# Tuning a nanobody against a bacterial dehydratase

The target is a putative bacterial pterin-4-alpha-carbinolamine dehydratase: MSQLLTDGEIDAALAELPHWHRAGRSLVRTIEAPTFPDAIALVDRVAVVAEEANHHPDIDIRWRKVTFALSTHSAGGITESDPALARRIDEEARHSGP

The starting binder is a 124-residue nanobody: QVQLQESGGGLVQTGGSLRLSCKASGRTLSRSNVAWSRQAPGKQREFVASIYSSDGEIYYSGSVKGRFTVSRDNAKETVYLQMNDLKPEDSAVYYCAAPFLVRSKNLYFDELYWGRGTQVTVSS

Predicted starting complex, target first:
């Protein structure tokens, strides 16, 4: 069972994650894709990363806007797994592919 | 070329106020998320506050909530951090950061740009 981060540890992590913010027991980022198919493609890429990490975001899709909410439900809050997944999601949100 | 610049730091007594400014050269801040962070000697850099471009939502760390206020002036292309009721533990170098899209021939991607920092010192 992963250990909860303290508020100070969360703020330290967020200092390196300027796209993300804390909302209660979650880290949250909303990404607006150019089109709805692009939004879905982003979700598909994130799904692969999440499965590899065995840590999965809550995902809300509203047209072109995708909101990722990261929390460690078994721990009831934010653990080291949450900022780690946030960094992986940021990599996928960068359009640096072929 | 994009550069961020903080200004407005200085020496102030406990209970005092300072207003920090963040400006970008080469790009506008009106369409960017902007985050403030700070780093005291020997400590990790920590999140302070942010403002989101998409909806104008503003977030604060627990340590500054109620004392600090972020605002954006689109006419001046400036994001401000108003710091009130300052305490010695607020002493740090304050940085602003913003992501900007970098265009290449076939790709767009966000790059995170940091300012050089401005020193805030709160005396007893």
């Amino acid at each position: 069972m992963s250990q909860l981060l303290t508020d100070g540890e969360i703020d330290a992590a967020l200092a390196e994650l300027p796209h993300w913010h804390r909302a209660g027991r979650s880290l949250v980022r909303t990404i607006e894709a150019p089109t709805f198919p692009d939004a879905i493609a982003l979700v598909d890429r994130v799904a692969v990363v999440a499965e590899e990490a065995n840590h999965h975001p809550d995902i809300d899709i509203r047209w072109r806007k995708v909101t990722f909410a990261l929390s460690t439900h078994s721990a009831g809050g934010i653990t080291e797994s949450d900022p780690a997944l946030a960094r992986r999601i940021d990599e996928e949100a960068r359009h640096s592919g072929p | 070329q994009v550069q961020l610049q903080e200004s407005g730091g200085g020496l102030v007594q406990t209970g005092g106020s300072l207003r920090l400014s963040c400006k970008a050269s080469g790009r506008t801040l009106s369409r960017s998320n902007v985050a403030w962070s700070r780093q005291a000697p020997g400590k990790q850099r920590e999140f302070v506050a942010s403002i989101y471009s998409s909806d104008g939502e503003i977030y604060y760390s627990g340590s500054v909530k109620g004392r600090f206020t972020v605002s954006r002036d689109n006419a001046k292309e400036t994001v401000y951090l108003q710091m009130n009721d300052l305490k010695p533990e607020d002493s740090a170098v304050y940085y602003c950061a913003a992501p900007f899209l970098v265009r290449s021939k076939n790709l767009y991607f966000d790059e995170l740009y940091w300012g050089r920092g401005t020193q805030v010192t709160v005396s007893s």

The site spans the target's helical D11, A12, L14, A15 and E16, loop residues P18 to W20, strand residues H21, R22 and R29, and R94 to S96 near the C-terminus.

All structures and binding changes here are computed predictions, not measurements. Each mutant changes the nanobody, numbered sequentially, and is compared with the reference, the best design so far.

## 1. L107S + D110R

In CDR3, L107 rests against target S96, while D110 touches target H19 and forms a salt bridge with R29. Does L107S + D110R favour or disfavour binding?

It strongly disfavours predicted binding, and no reliable pose emerges. Placing arginine opposite the target's arginine probably turns attraction into repulsion.

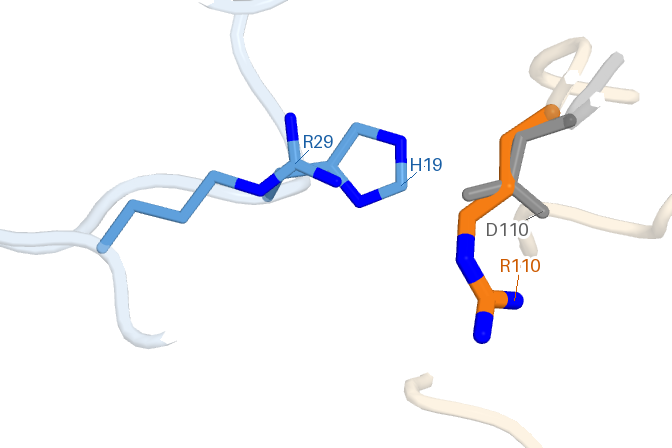
D110R overlaid on the earlier pose near target H19 and R29, with the old side chain gray, the new orange and the target blue. In every panel, a dashed line is a polar contact in that particular model; the text follows the consensus of the predictions, so the two can differ.

## 2. Y52S + Y59L

In CDR2, Y52 hydrogen-bonds to the target backbone from H19 to H21, and Y59 lies against target H21 and hydrogen-bonds to it. Would you keep this mutant or drop it?

Drop it; predicted binding suffers badly, with no dependable pose. Removing both rings may leave the target's histidines poorly covered.

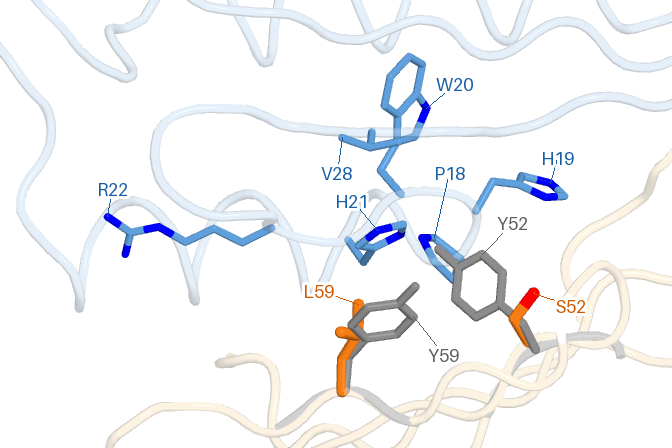
Y52S + Y59L overlaid on the earlier pose, beside target P18 to R22.

## 3. Y59L + L107E

Y59 holds target H21, and L107 touches target S96. Does Y59L + L107E bind more tightly than the reference?

No, modelled binding is far weaker and the placement uncertain. Leucine cannot reproduce tyrosine's hydrogen bond, though the new charge at 107 may also matter.

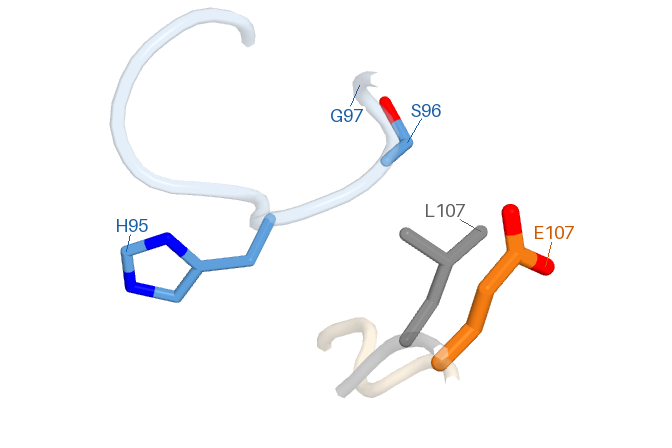
L107E overlaid on the earlier pose, near target H95 to G97.

## 4. E57D + L107S + L112I

CDR2's E57 has no regular target partner; in CDR3, L107 meets target S96 and L112 meets P18. Is binding lost with these changes?

No, a gain is predicted, and this becomes the reference. D57 stays free, S107 still touches target S96, and I112 reaches both P18 and H19. Isoleucine's branching may suit that loop, although no change is isolated. Tolerance of serine here points to D110R as the first mutant's problem.

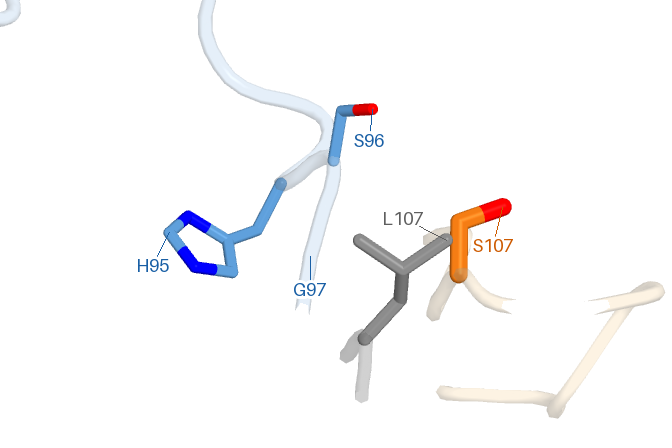
L107S beside target H95, S96 and G97.

## 5. Y59F + I112P

Y59 bonds to target H21, and I112 covers target P18 and H19. Would Y59F + I112P strengthen the grip?

No, the predicted grip weakens sharply, leaving no trustworthy pose. Phenylalanine lacks the hydrogen-bonding hydroxyl, and proline may distort CDR3; either could be responsible.

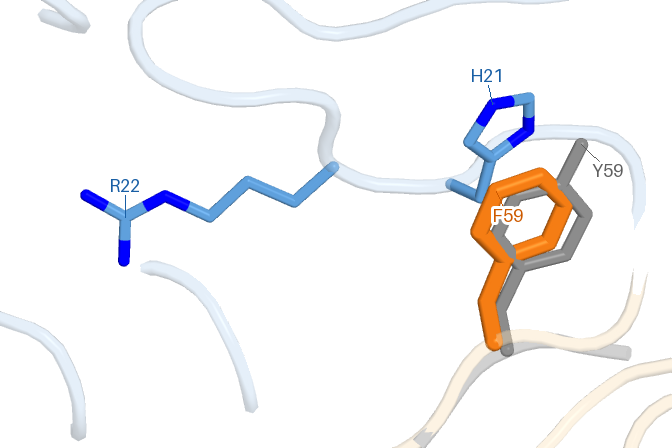
Y59F near target H21 and R22.

## 6. Y59F + D110V

Y59 still holds target H21, while D110 only grazes target H19, R29 and R94 in this reference. What is the net effect of Y59F + D110V?

A large computed loss in binding, without a settled pose. Both changes strip polar groups facing polar partners, a plausible cost.

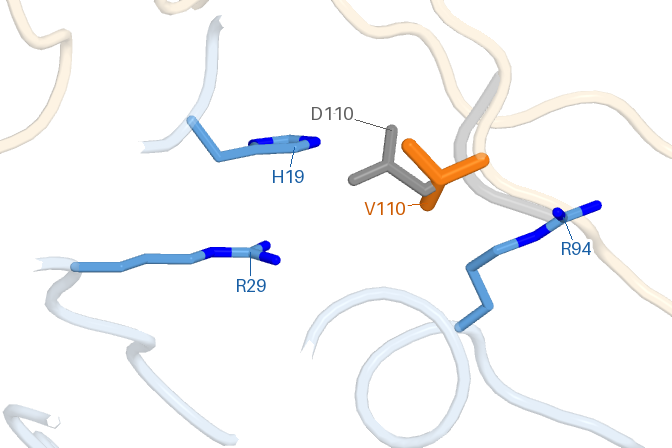
D110V overlaid on the earlier pose, among target H19, R29 and R94.

## 7. P99A + R103V

In CDR3, P99 sits against target H19, and R103 makes no lasting contact. Does P99A + R103V help or hinder binding?

It helps predicted binding, and both changes carry forward. A99 keeps the H19 contact, while V103 finds target P34. That new nonpolar pairing may contribute, as may a backbone freed from proline.

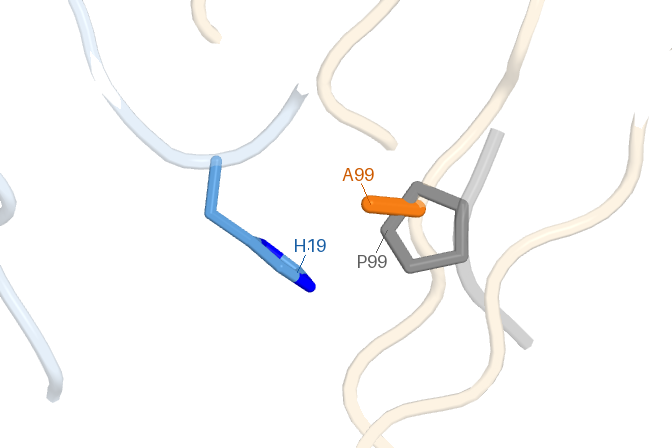
P99A beside target H19.

## 8. Y59A + V103F + F109Y

Y59 engages target H21, while CDR3's V103 and F109 lean on target P34 and R94 respectively. Is this mutant one to keep?

Drop it; predicted binding declines. F103 and Y109 retain those partners, but A59 merely brushes target R22, and binder Y108 loses target A33. Giving up H21 is a likely cost.

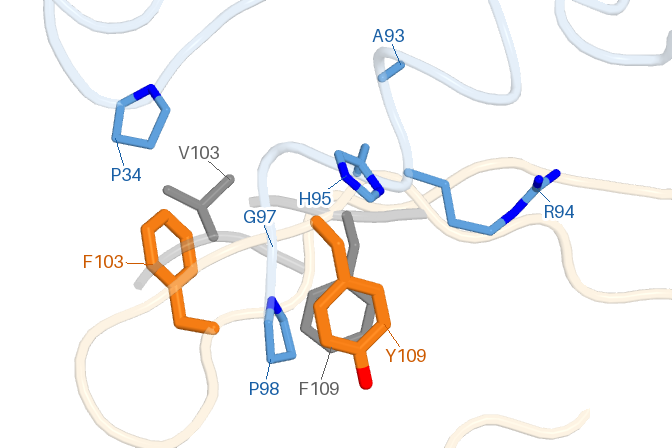
F109Y and V103F, with target P34, R94 and H95 among the neighbours.

## 9. L101Y + S104E + D110T

Within CDR3, L101 grazes target E32, S104 has no steady partner, and D110 touches target H19 and pairs with R29. Does this mutant bind more tightly?

No, binding is predicted to be much weaker, with no credible pose. Threonine cannot form the salt bridge, though the other changes may share the blame.

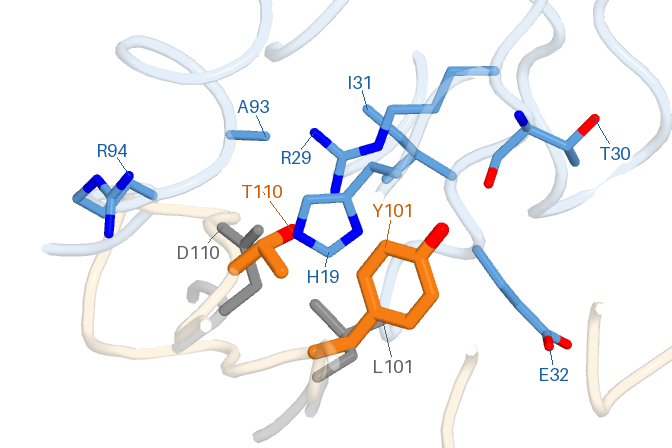
D110T and L101Y overlaid on the earlier pose, near target H19, R29 and E32.

## 10. L101S + S107R + D110T

L101 and S107 lightly touch target E32 and S96 respectively, and D110 pairs with target R29. Is binding lost here?

Yes, predicted binding falls steeply and the pose is unresolved. D110T is shared with the previous mutant, making the missing charge a suspect.

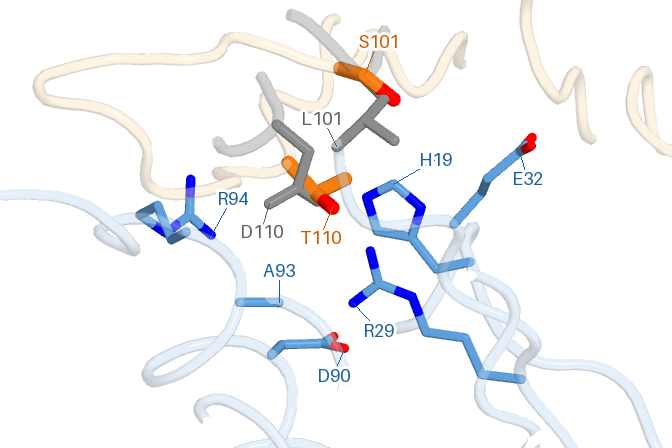
D110T and L101S overlaid on the earlier pose, near target H19, R29 and E32.

## 11. Y108H + D110E

CDR3's Y108 lies across target A33, P34 and D38, while D110 meets target H19 and R29. Would Y108H + D110E tighten the hold?

No, the modelled hold is far weaker. E110 keeps the salt bridge and hydrogen-bonds to H19, but the pose shifts, with H108 only skimming target P18, W20 and H21. Binder R45, Y52 and V103 lose contacts with target A15, H19 and P34 respectively. Charge alone seems insufficient: the longer acid or smaller ring may upset the fit.

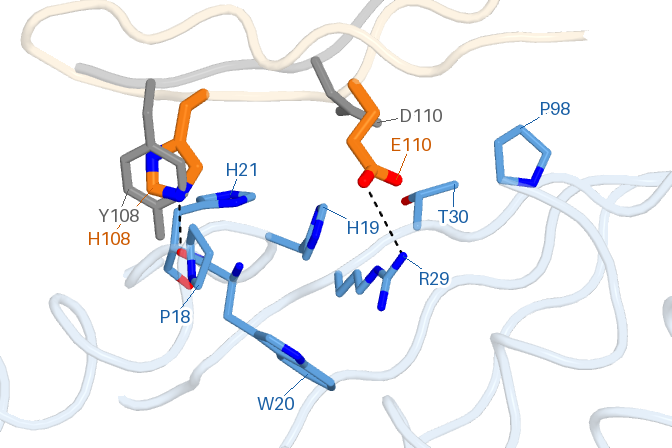
Y108H + D110E near target P18 to H21 and R29, with the old binder overlaid on the new pose.

## 12. L101G + N106M

L101 just reaches target E32, and N106, also in CDR3, has no consistent partner. What does L101G + N106M do to binding overall?

It brings a large predicted loss. Neither new residue makes steady target contact, so contacts offer little explanation; glycine at 101 might loosen the loop.

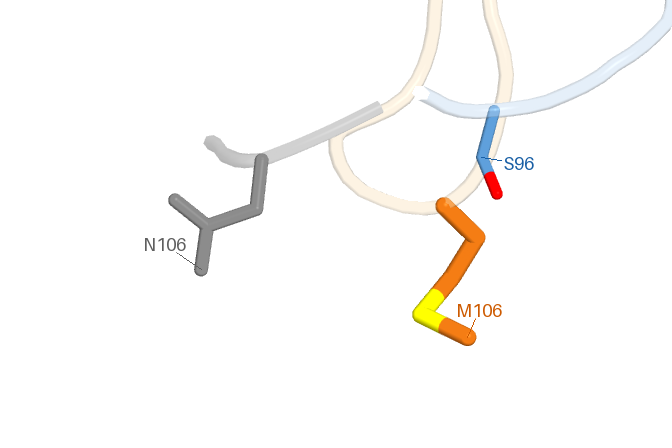
N106M near target S96, with the old binder overlaid on the new pose.

## 13. N106D + D110T

N106 lacks a regular partner, whereas D110 touches target H19 and bridges to R29. Does N106D + D110T favour binding?

It heavily disfavours computed binding, and no convincing pose appears. An acid at 106 apparently cannot stand in for the one at 110.

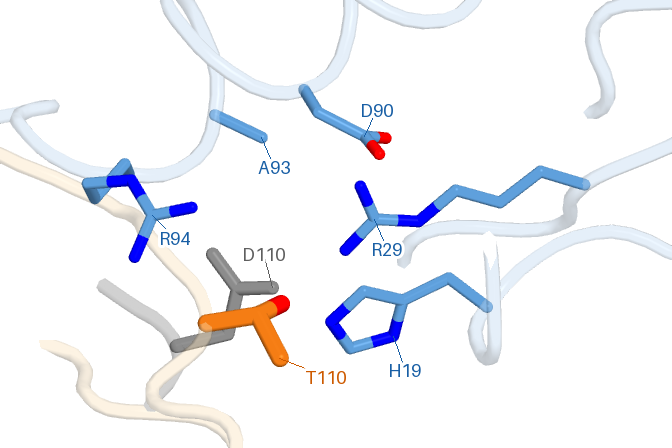
D110T overlaid on the earlier pose, near target H19, R29 and R94.

## 14. A97F + I112Y

At CDR3's two ends, A97 brushes target P18, and I112 rests on target P18 and H19. Keep A97F + I112Y, or drop it?

Drop it; predicted binding suffers greatly. Yet F97 presses on P18, while Y112 hydrogen-bonds to H19 and touches target R94. These contacts don't explain the loss, though two large rings may crowd the loop.

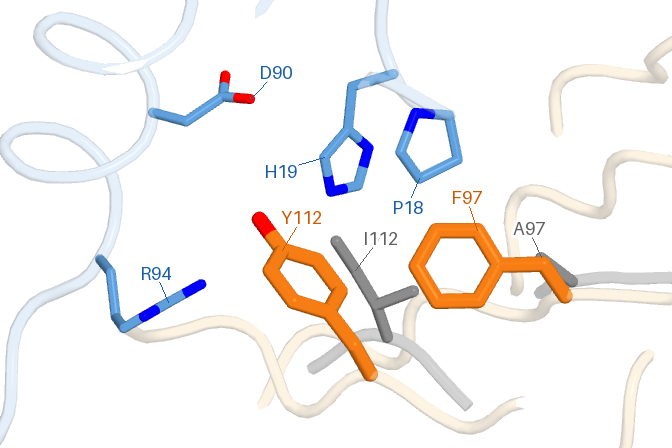
I112Y and A97F around target P18, H19 and R94.

## 15. N33L + N106G

CDR1's N33 makes slight contact with target P18 and H19, and N106 has no steady partner. Does N33L + N106G bind more tightly than the reference?

Yes, predicted binding tightens, making this the new reference. L33 settles against both rings, while G106 grazes target D38. Leucine plausibly covers their faces better than asparagine, though glycine may also help CDR3 bend.

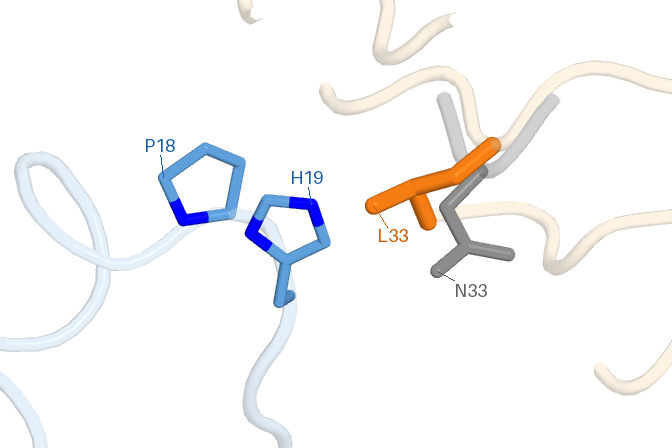
N33L beside target P18 and H19.

## 16. Y52F + S107R

Y52 lies against target H19 and H21 and hydrogen-bonds to the backbone from H19 to H21; S107 skims target S96 to P98. Is binding lost with Y52F + S107R?

No, it is predicted to improve, and both changes are kept. F52 gives up the hydrogen bonds but stays against both histidines, while R107 lightly touches target H95. The ring at 52 appears to matter more than its hydroxyl, although the gain cannot be assigned to either change.

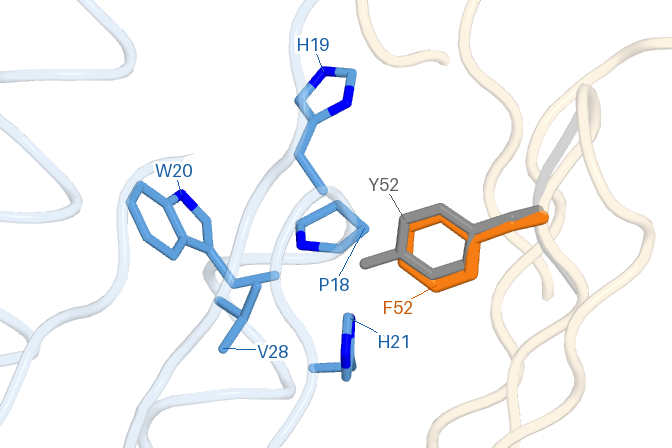
Y52F beside target P18 to H21 and V28.

## 17. L33D + Y108F + F109Y

L33 covers target P18 and H19, Y108 now only grazes target R94 to S96, and F109 rests on target R94 and H95. Would these changes strengthen the grip?

No, the predicted grip weakens. D33 trades packing for a hydrogen bond to H19, Y109 retains only R94, and binder E111 loses its salt bridge to R94. Those losses seem to outweigh F108 meeting target A33, P34, D38 and S96, and binder S37 and A97 gaining target A15 and P18 respectively.

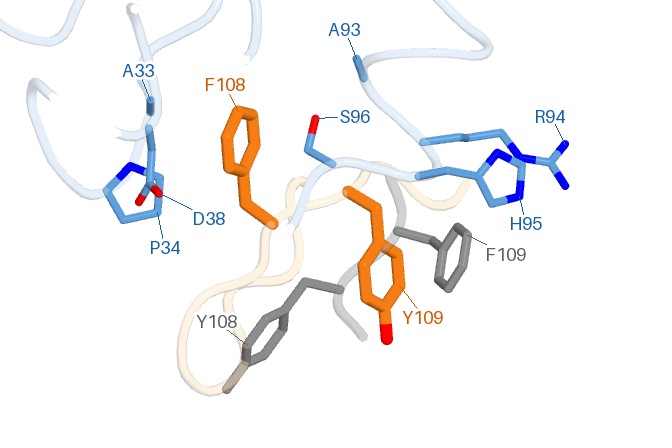
Y108F and F109Y near target A33, P34, D38 and R94 to S96, with the old binder overlaid on the new pose.

## What this target wants

The best design is mutant 16, with a confidently modelled interface and far better predicted binding than the start: QVQLQESGGGLVQTGGSLRLSCKASGRTLSRSLVAWSRQAPGKQREFVASIFSSDGDIYYSGSVKGRFTVSRDNAKETVYLQMNDLKPEDSAVYYCAAAFLVVSKGRYFDEIYWGRGTQVTVSS

It carries N33L + Y52F + E57D + P99A + R103V + N106G + L107R + L112I.

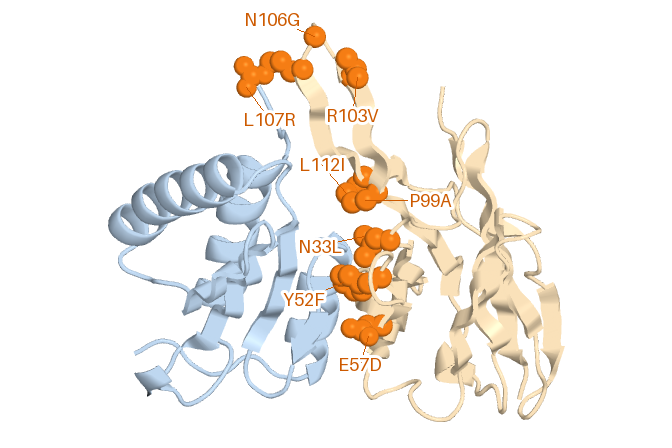
The final complex, target pale blue and binder pale orange, with side chains that differ from the start as orange spheres.

The predictions favour nonpolar cover for target P18, H19 and H21, supplied by binder L33, F52, I112 and W114. Tyrosine at 59 adds a hydrogen bond to H21, and every mutant replacing it fares worse.

The target's arginines suit acidic partners: binder D110 pairs with R29, and E111 with R94. D110 also hydrogen-bonds to target H19 and the R94 backbone, while binder F109 lies against R94 and H95. Framework residues Q44 to F47, never varied, hold the target helix, including a salt bridge from R45 to target E16 and a backbone hydrogen bond from F47 to target D11.

Position 107 tolerates serine or arginine. Since changes always come in groups, individual credit remains an inference, but the predictions argue against replacing Y59 or D110, even conservatively. They also discourage aspartate at 33, proline at 112, and large rings at both 97 and 112.